# Fitting a minibinder to the loops of azurin

A tyrosine stands at the end of a run of loop residues on this azurin from Cellvibrionales, offering both a ring to lean on and a hydroxyl for hydrogen bonding. Around it lie methionines, prolines and a short stretch of helix. The binder is a helical miniprotein of 89 residues. However plausible they look, all the structures and binding effects here are computed, not measured.

The target sequence: MKIFVKVILGYAVISTALSAQSSCDFQIAVGDNLQFSQDKVVARKACGTVTINLKHEGKLPKNMMGHNWVLTHAKDVSAVATDGMSAGLNNQYVKAGDSRVIAFSEIIGGGEETSVSFNIEALSTSEDYIFFCSFPGHFYAMRGILDVT

The starting binder: DIKELYEALKENLENNVKYAEYVSPEIALPIFEFHKEWFEKLKKKLEEKIEKGEATEEDRKMLEEIEELIEIVEEYEEEAKKKMEEEKQ

Folding the sequences together gives this model.
Amino acid sequence: MKIFVKVILGYAVISTALSAQSSCDFQIAVGDNLQFSQDKVVARKACGTVTINLKHEGKLPKNMMGHNWVLTHAKDVSAVATDGMSAGLNNQYVKAGDSRVIAFSEIIGGGEETSVSFNIEALSTSEDYIFFCSFPGHFYAMRGILDVT
Amino acid sequence: DIKELYEALKENLENNVKYAEYVSPEIALPIFEFHKEWFEKLKKKLEEKIEKGEATEEDRKMLEEIEELIEIVEEYEEEAKKKMEEEKQ
């Protein structure tokens, strides 16, 4: 008696499905420098909600080397950043109730973590979105692109 | 508001001065260049208020303080540039 062993080749399909799920949650590192670990986030509208997880891997306190993640339309960066400077650290360097701000995280210092979630379904695939750190002096260099697909 | 922005930038400069020694001059220099740029913008706005006869005594005091802060920022800029030149040697 010879037994036929049916080998199911479904393993490759499972691997591709797992890769697709990671595109709605992003891990971004910052440090005692003026850089995000990623200068581009590519996120699909199909995610519904996107979560940005920010981790400060540096040692300096938030009043010296604080970082956040602030999302706006590209045209609004300078005005939001300027108004954010006046808002102060206690307000996360973001003007309270600023309708130009799509999402923002709190300011974190060395060894701290934070997250922010936003509704990507409300965003357009044809508009330009920028994320940046609004800490004074950081927003010139600390920015990246949110690419909505 | 000029005063709110001035107070925020001044506080931020005080903090940035404290950590200038803990970061490389390549990181420190653009931060102090930022402070110089924005204090110069505030200086120009206050000078315009004086020219129009709209400046208060508080505005004039703020202008004097900004001029002193610009000198301090320039010292930190020059120190960072000097350290960068020494690193090339």

The binder's first two helices face the site. Each round mutates the parent sequence, meaning the best design so far, and is judged against it.

## The first helix and the target's N63–M64 loop

What does N15T+Y19I do to predicted binding? It suffers badly. In the parent sequence, the binder's N15 rests against the target's N63, and its Y19 against the target's M64, but the variant has no reliable pose. Both new side chains branch close to the backbone, which helices tend to dislike, and isoleucine lacks the reach of a ring. Either mutation could be responsible.

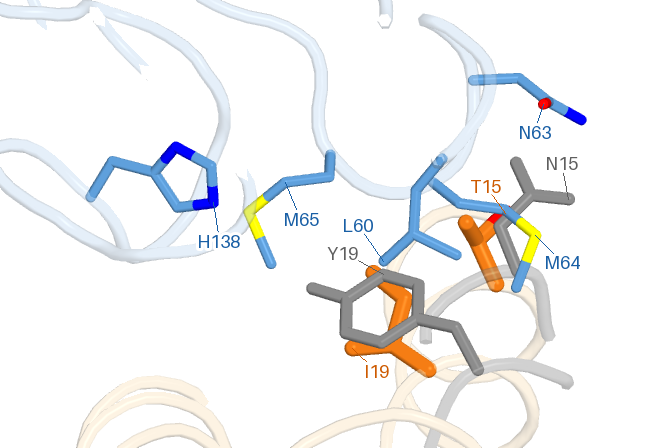
N15T+Y19I is shown near the target's L60, N63, M64, M65 and H138, with old side chains in gray, new ones in orange and target residues in blue. In every panel, a dashed line is a polar contact in that particular model; the text goes by what most predictions agree on, which may be fewer bonds.

True or false: E4R+Y19F would boost the binder's predicted affinity? False; it goes down, and the model cannot place the variant with confidence. The binder's E4 only grazes the target's S86, and arginine reverses its charge. Phenylalanine keeps the ring that meets the target's M64 but drops the hydroxyl. The costs of the two cannot be separated.

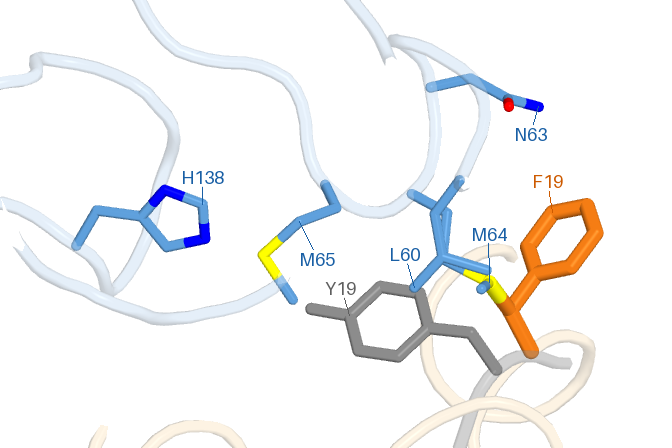
Y19F is shown with the target's L60, N63, M64, M65 and H138.

Is the N15S variant predicted to bind more tightly than the parent sequence? No, far less tightly, with no dependable pose. Serine is still polar, but it is shorter than asparagine and has no amide. Since threonine shares those traits, a reasonable inference is that the binder needs the amide's reach to meet the target's N63.

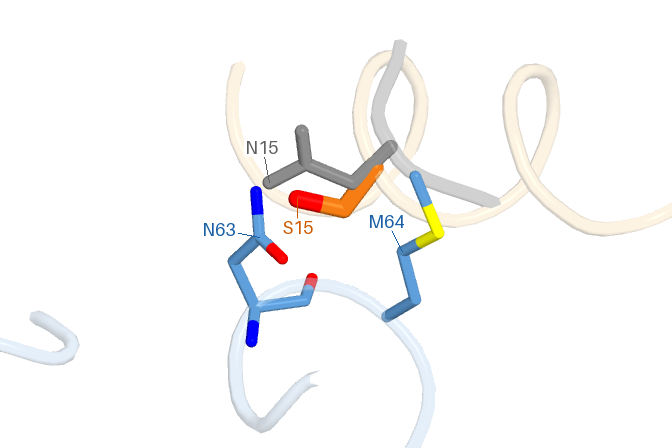
N15S is laid onto the earlier pose beside the target's N63 and M64.

## Around the target's Y140 and M85

How does K18F+E37D affect modelled binding? It weakens greatly, and the pose becomes uncertain. The binder's K18 has no lasting contact with the target, whereas its E37 lies against the target's Y140 and forms a hydrogen bond with it. Aspartate keeps the charge on a shorter arm and may fall short, though the new phenylalanine could also be to blame.

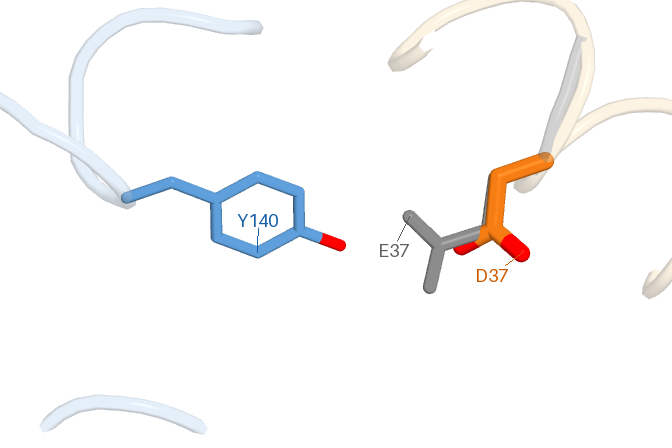
E37D is laid onto the earlier pose next to the target's Y140.

Is it true that F34Q would raise predicted affinity? No, affinity falls steeply, and no credible pose emerges. The binder's F34, on the second helix, nestles among the target's M85, P136, G137, F139 and Y140. That largely nonpolar surface suits a flat ring, and probably offers a flexible, polar glutamine little in return for shedding its water.

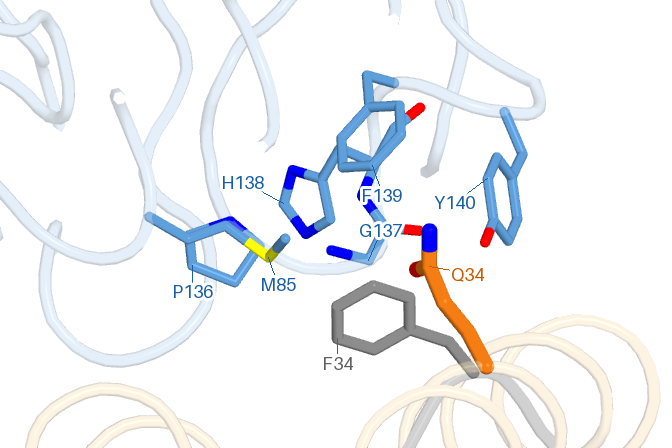
F34Q is laid onto the earlier pose among the target's M85, P136, G137, H138, F139 and Y140.

Does L5Y+E37Y give a tighter predicted grip than the parent sequence? No, a looser one, without a trustworthy pose. The binder's L5 makes a hydrophobic contact with the target's M85, where tyrosine may be too bulky. The other tyrosine replaces the carboxylate that bonds to the target's Y140. Either change could account for the loss.

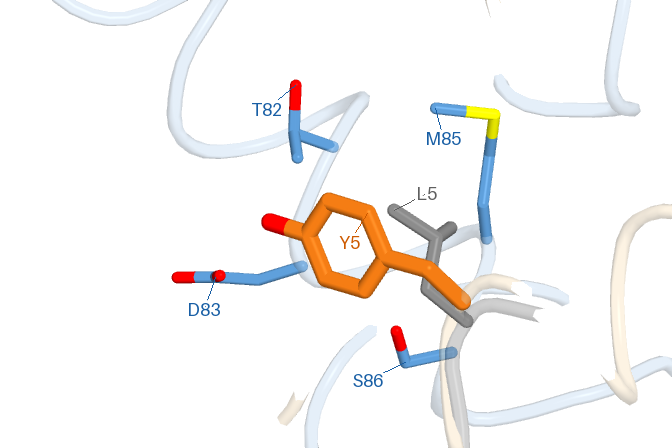
L5Y is laid onto the earlier pose near the target's T82, D83, M85 and S86.

## The ends of the first helix

What is the predicted effect of K18I+Y22K? Binding suffers heavily, and the binder has no settled position. Its K18 makes no steady contact and its Y22 just skims the target's L60, so the contacts do little to explain a loss this large. Both variants that put a hydrophobic residue at binder position 18 fare poorly, but each carries a second mutation.

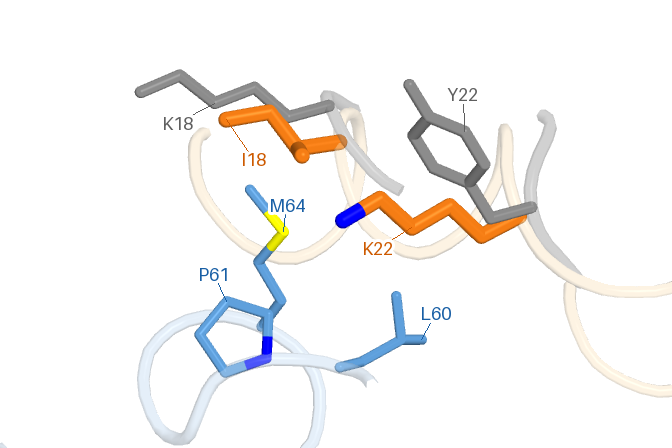
K18I+Y22K is laid onto the earlier pose near the target's L60, P61 and M64.

True or false: E4A would boost computed affinity? True, it goes up sharply, and E4A joins the parent sequence. Alanine brushes the target's S86 just as glutamate does, so the contacts leave the gain unexplained. Alanine favors helices, and a small, uncharged residue may sit more easily at this rim. That reading is consistent with the earlier variant carrying a long, charged arginine here.

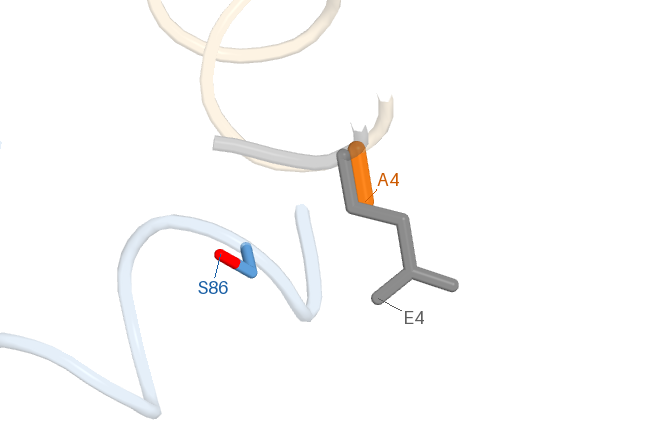
E4A is shown beside the target's S86.

## Along the second helix

Is the I31L+H35L variant expected to bind more tightly than the parent sequence? Yes, more tightly, and both mutations are carried forward. The binder's I31 makes only glancing contact with the target's M64 and H138, while L31 settles against the target's L34. Binder position 35 has no steady target contact before or after.

Elsewhere, the binder's N16 comes to rest on the target's M64, while its V23 leaves M64 and its N12 leaves the target's P136. Leucine suits helices and may improve both the fit and the binder's own packing, but neither mutation can be credited alone.

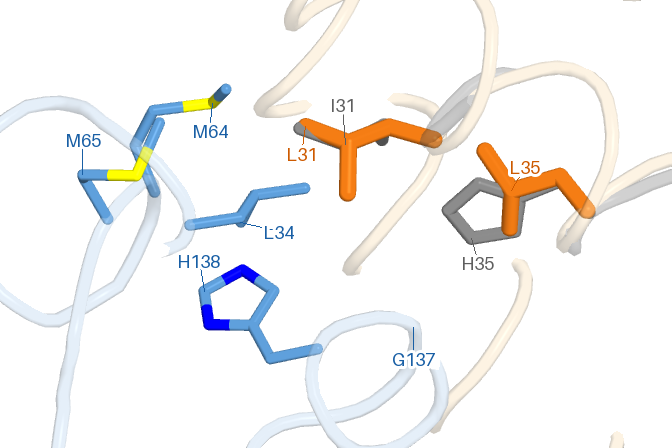
I31L+H35L is shown with the target's L34, M64, M65, G137 and H138.

How does predicted binding respond to I27N+F34I? It deteriorates greatly, leaving no convincing pose. The binder's I27 leans on the target's N33, and its F34 now covers the target's M85, P136, G137 and Y140. Isoleucine keeps binder position 34 hydrophobic but lacks a broad, flat face. That may matter, although asparagine also removes nonpolar surface at position 27.

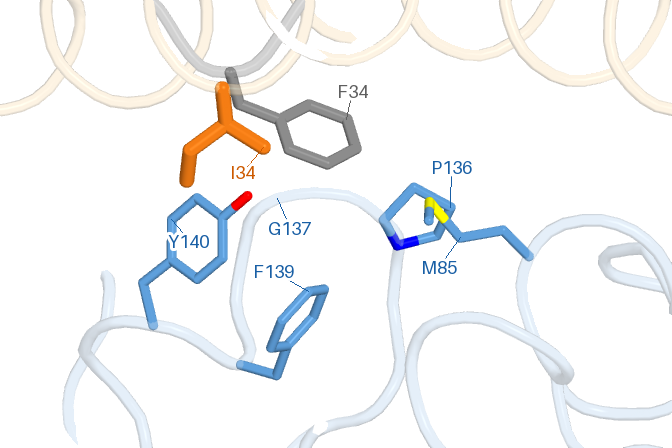
F34I is laid onto the earlier pose among the target's M85, P136, G137, F139 and Y140.

## The binder's tip and outer surface

Would it be true to say that D1S lifts predicted affinity? No, affinity stays about level, and the parent sequence is kept. The binder's first residue lies outside the helix and only just reaches the target's S86, whether it is aspartate or serine. Its charge seems to matter little.

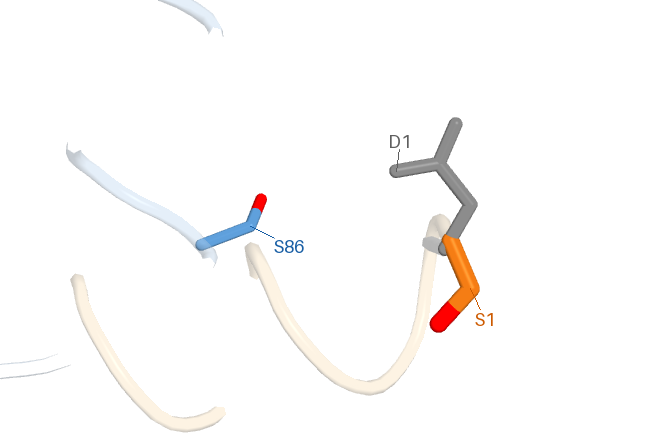
D1S is shown near the target's S86.

Does the E33N variant bind more tightly than the parent sequence in the model? No, about as tightly, and the mutation is not adopted. Neither side chain at binder position 33 keeps contact with the target. The hydrogen bond from the binder's E37 to the target's Y140 disappears without an evident cost, which suggests that this bond is not essential.

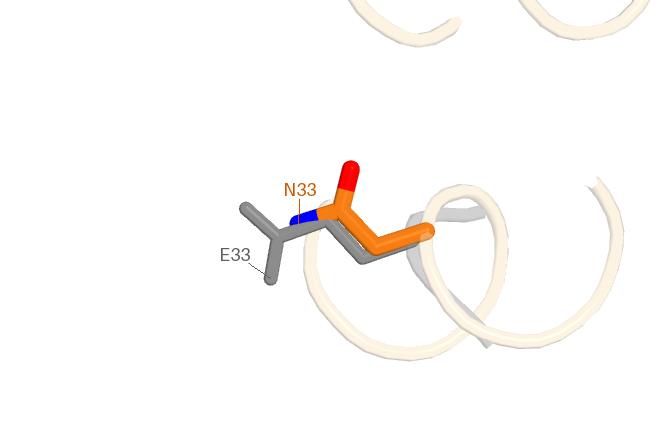
E33N is shown with no target residue close enough to be drawn.

## The binder's hydrophobic face

What effect is L5V+F34L predicted to have? Binding suffers severely, and the pose is no longer reliable. Both mutations keep a hydrophobic side chain but shrink it, at binder positions that each touch the target's M85. Valine may not reach the methionine, and leucine may not span the surface from there to the target's Y140. Their separate shares are unknown.

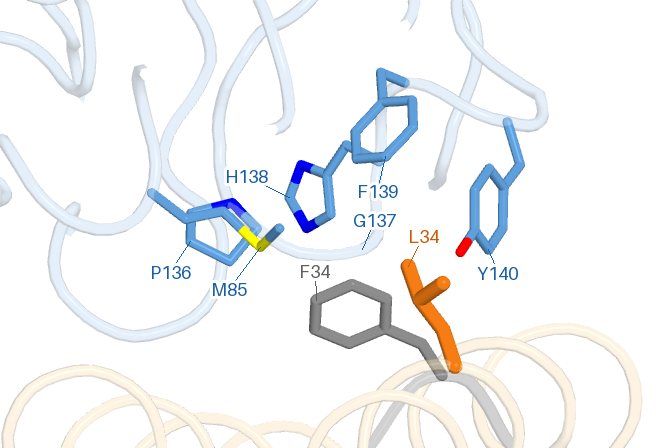
F34L is laid onto the earlier pose among the target's M85, P136, G137, H138, F139 and Y140.

True or false: F34D would improve modelled affinity? False; it drops a long way, with no dependable pose. Aspartate removes the ring and brings a short, charged group toward the target's M85, P136 and G137. Burying it there would probably be costly, since the patch has no positive side chain to balance it.

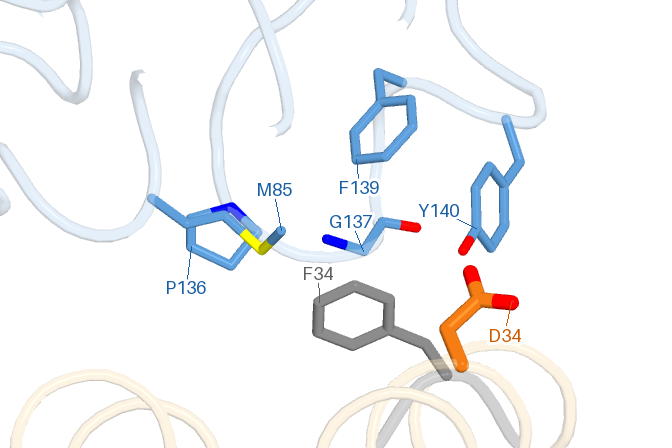
F34D is laid onto the earlier pose among the target's M85, P136, G137, F139 and Y140.

Is Y19E predicted to hold the target more tightly than the parent sequence does? No, much less tightly, and the model finds no firm placement. The binder's Y19 now lies across the target's L60, P61 and M64, all nonpolar, which a charged glutamate is poorly equipped to cover. The ring probably matters, though the earlier phenylalanine variant leaves open whether the hydroxyl does too.

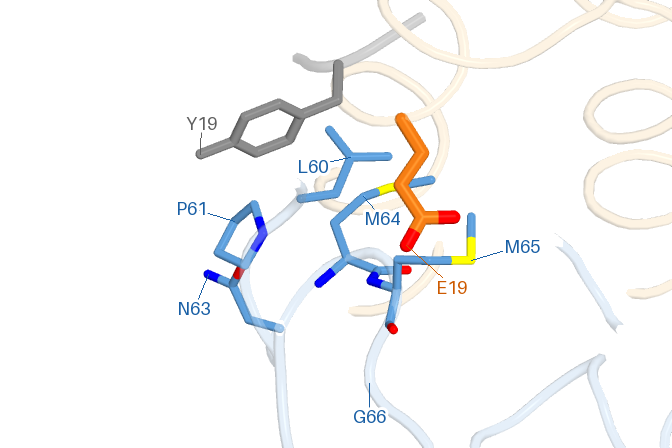
Y19E is laid onto the earlier pose near the target's L60, P61, N63, M64, M65 and G66.

What does W38R mean for computed binding? It suffers greatly. The binder's W38 presses against the target's T82 and M85 and hydrogen-bonds to its Y140. With arginine the whole pose shifts, and the new side chain only skims the target's N63 and Y93. The binder's L31 also loses the target's L34, and its E37 loses the bond to Y140. Arginine can donate hydrogen bonds, but apparently cannot replace tryptophan's broad, rigid surface.

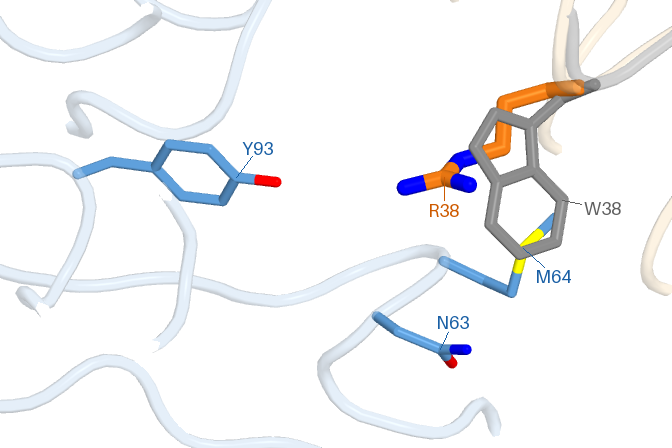
W38R is shown with the old binder laid onto the new pose, near the target's N63, M64 and Y93.

Is it true that F34E would strengthen predicted binding? No, binding weakens drastically, and no reliable pose remains. Glutamate reaches farther than aspartate but brings the same charge to the patch between the target's M85 and Y140. Neutral glutamine also fares badly, so loss of the ring is a likelier common cause than charge alone.

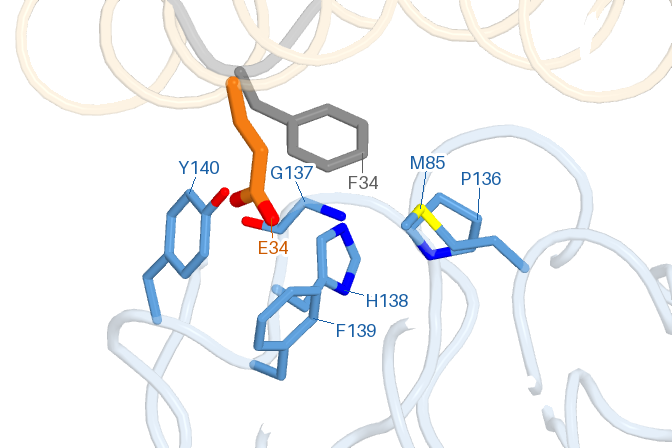
F34E is laid onto the earlier pose among the target's M85, P136, G137, H138, F139 and Y140.

Does L5W+W38A bind more tightly than the parent sequence, as modelled? No, far less tightly, and its pose is uncertain. Alanine strips away the binder ring that meets the target's T82, M85 and Y140. A tryptophan at binder position 5, also beside M85, does not make up for it and may add crowding of its own.

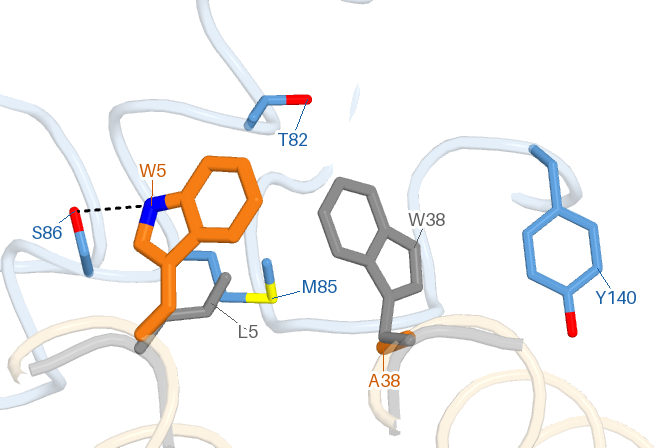
L5W+W38A is shown near the target's T82, M85, S86 and Y140.

## What this target wants from a binder

The best design overall carries E4A+I31L+H35L. It has a confidently modelled interface and is predicted to bind far better than the starting design.

Its sequence: DIKALYEALKENLENNVKYAEYVSPEIALPLFEFLKEWFEKLKKKLEEKIEKGEATEEDRKMLEEIEELIEIVEEYEEEAKKKMEEEKQ

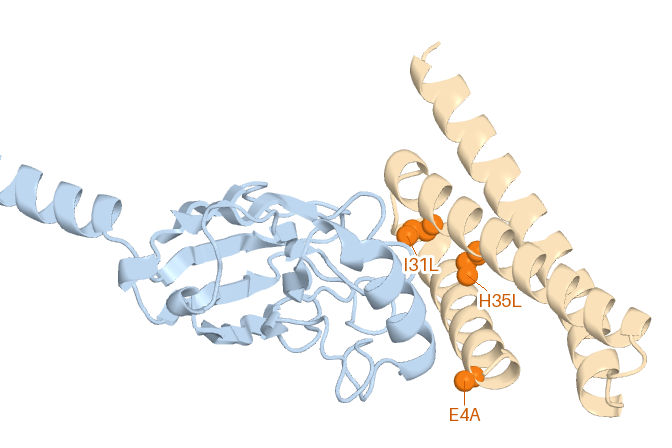
The final complex shows the target in pale blue, the binder in pale orange and the side chains that differ from the start as orange spheres.

The predictions favor aromatic side chains at three binder positions. F34 covers the target's M85, P136, G137 and Y140. W38 meets the target's T82 and M85 while bonding to Y140, and Y19 spreads over the target's L60, P61 and M64. They also favor asparagine at binder position 15, which in the final model hydrogen-bonds to the backbone of the target's N63 and touches M64.

Around these, the binder's L5, N16, I27 and L31 rest on the target's M85, M64, N33 and L34 respectively, and its E37 bonds to Y140. None of these is changed on its own, so their individual importance is less certain. The predictions prefer a small alanine at binder position 4 and leucines together at 31 and 35, while positions 1 and 33 tolerate the polar swaps tried.

The changes to avoid, by these predictions, are shortening the binder's N15 and replacing its interface rings with polar or charged side chains. Smaller hydrophobic substitutes for the rings also fare poorly, though they appear only alongside other mutations.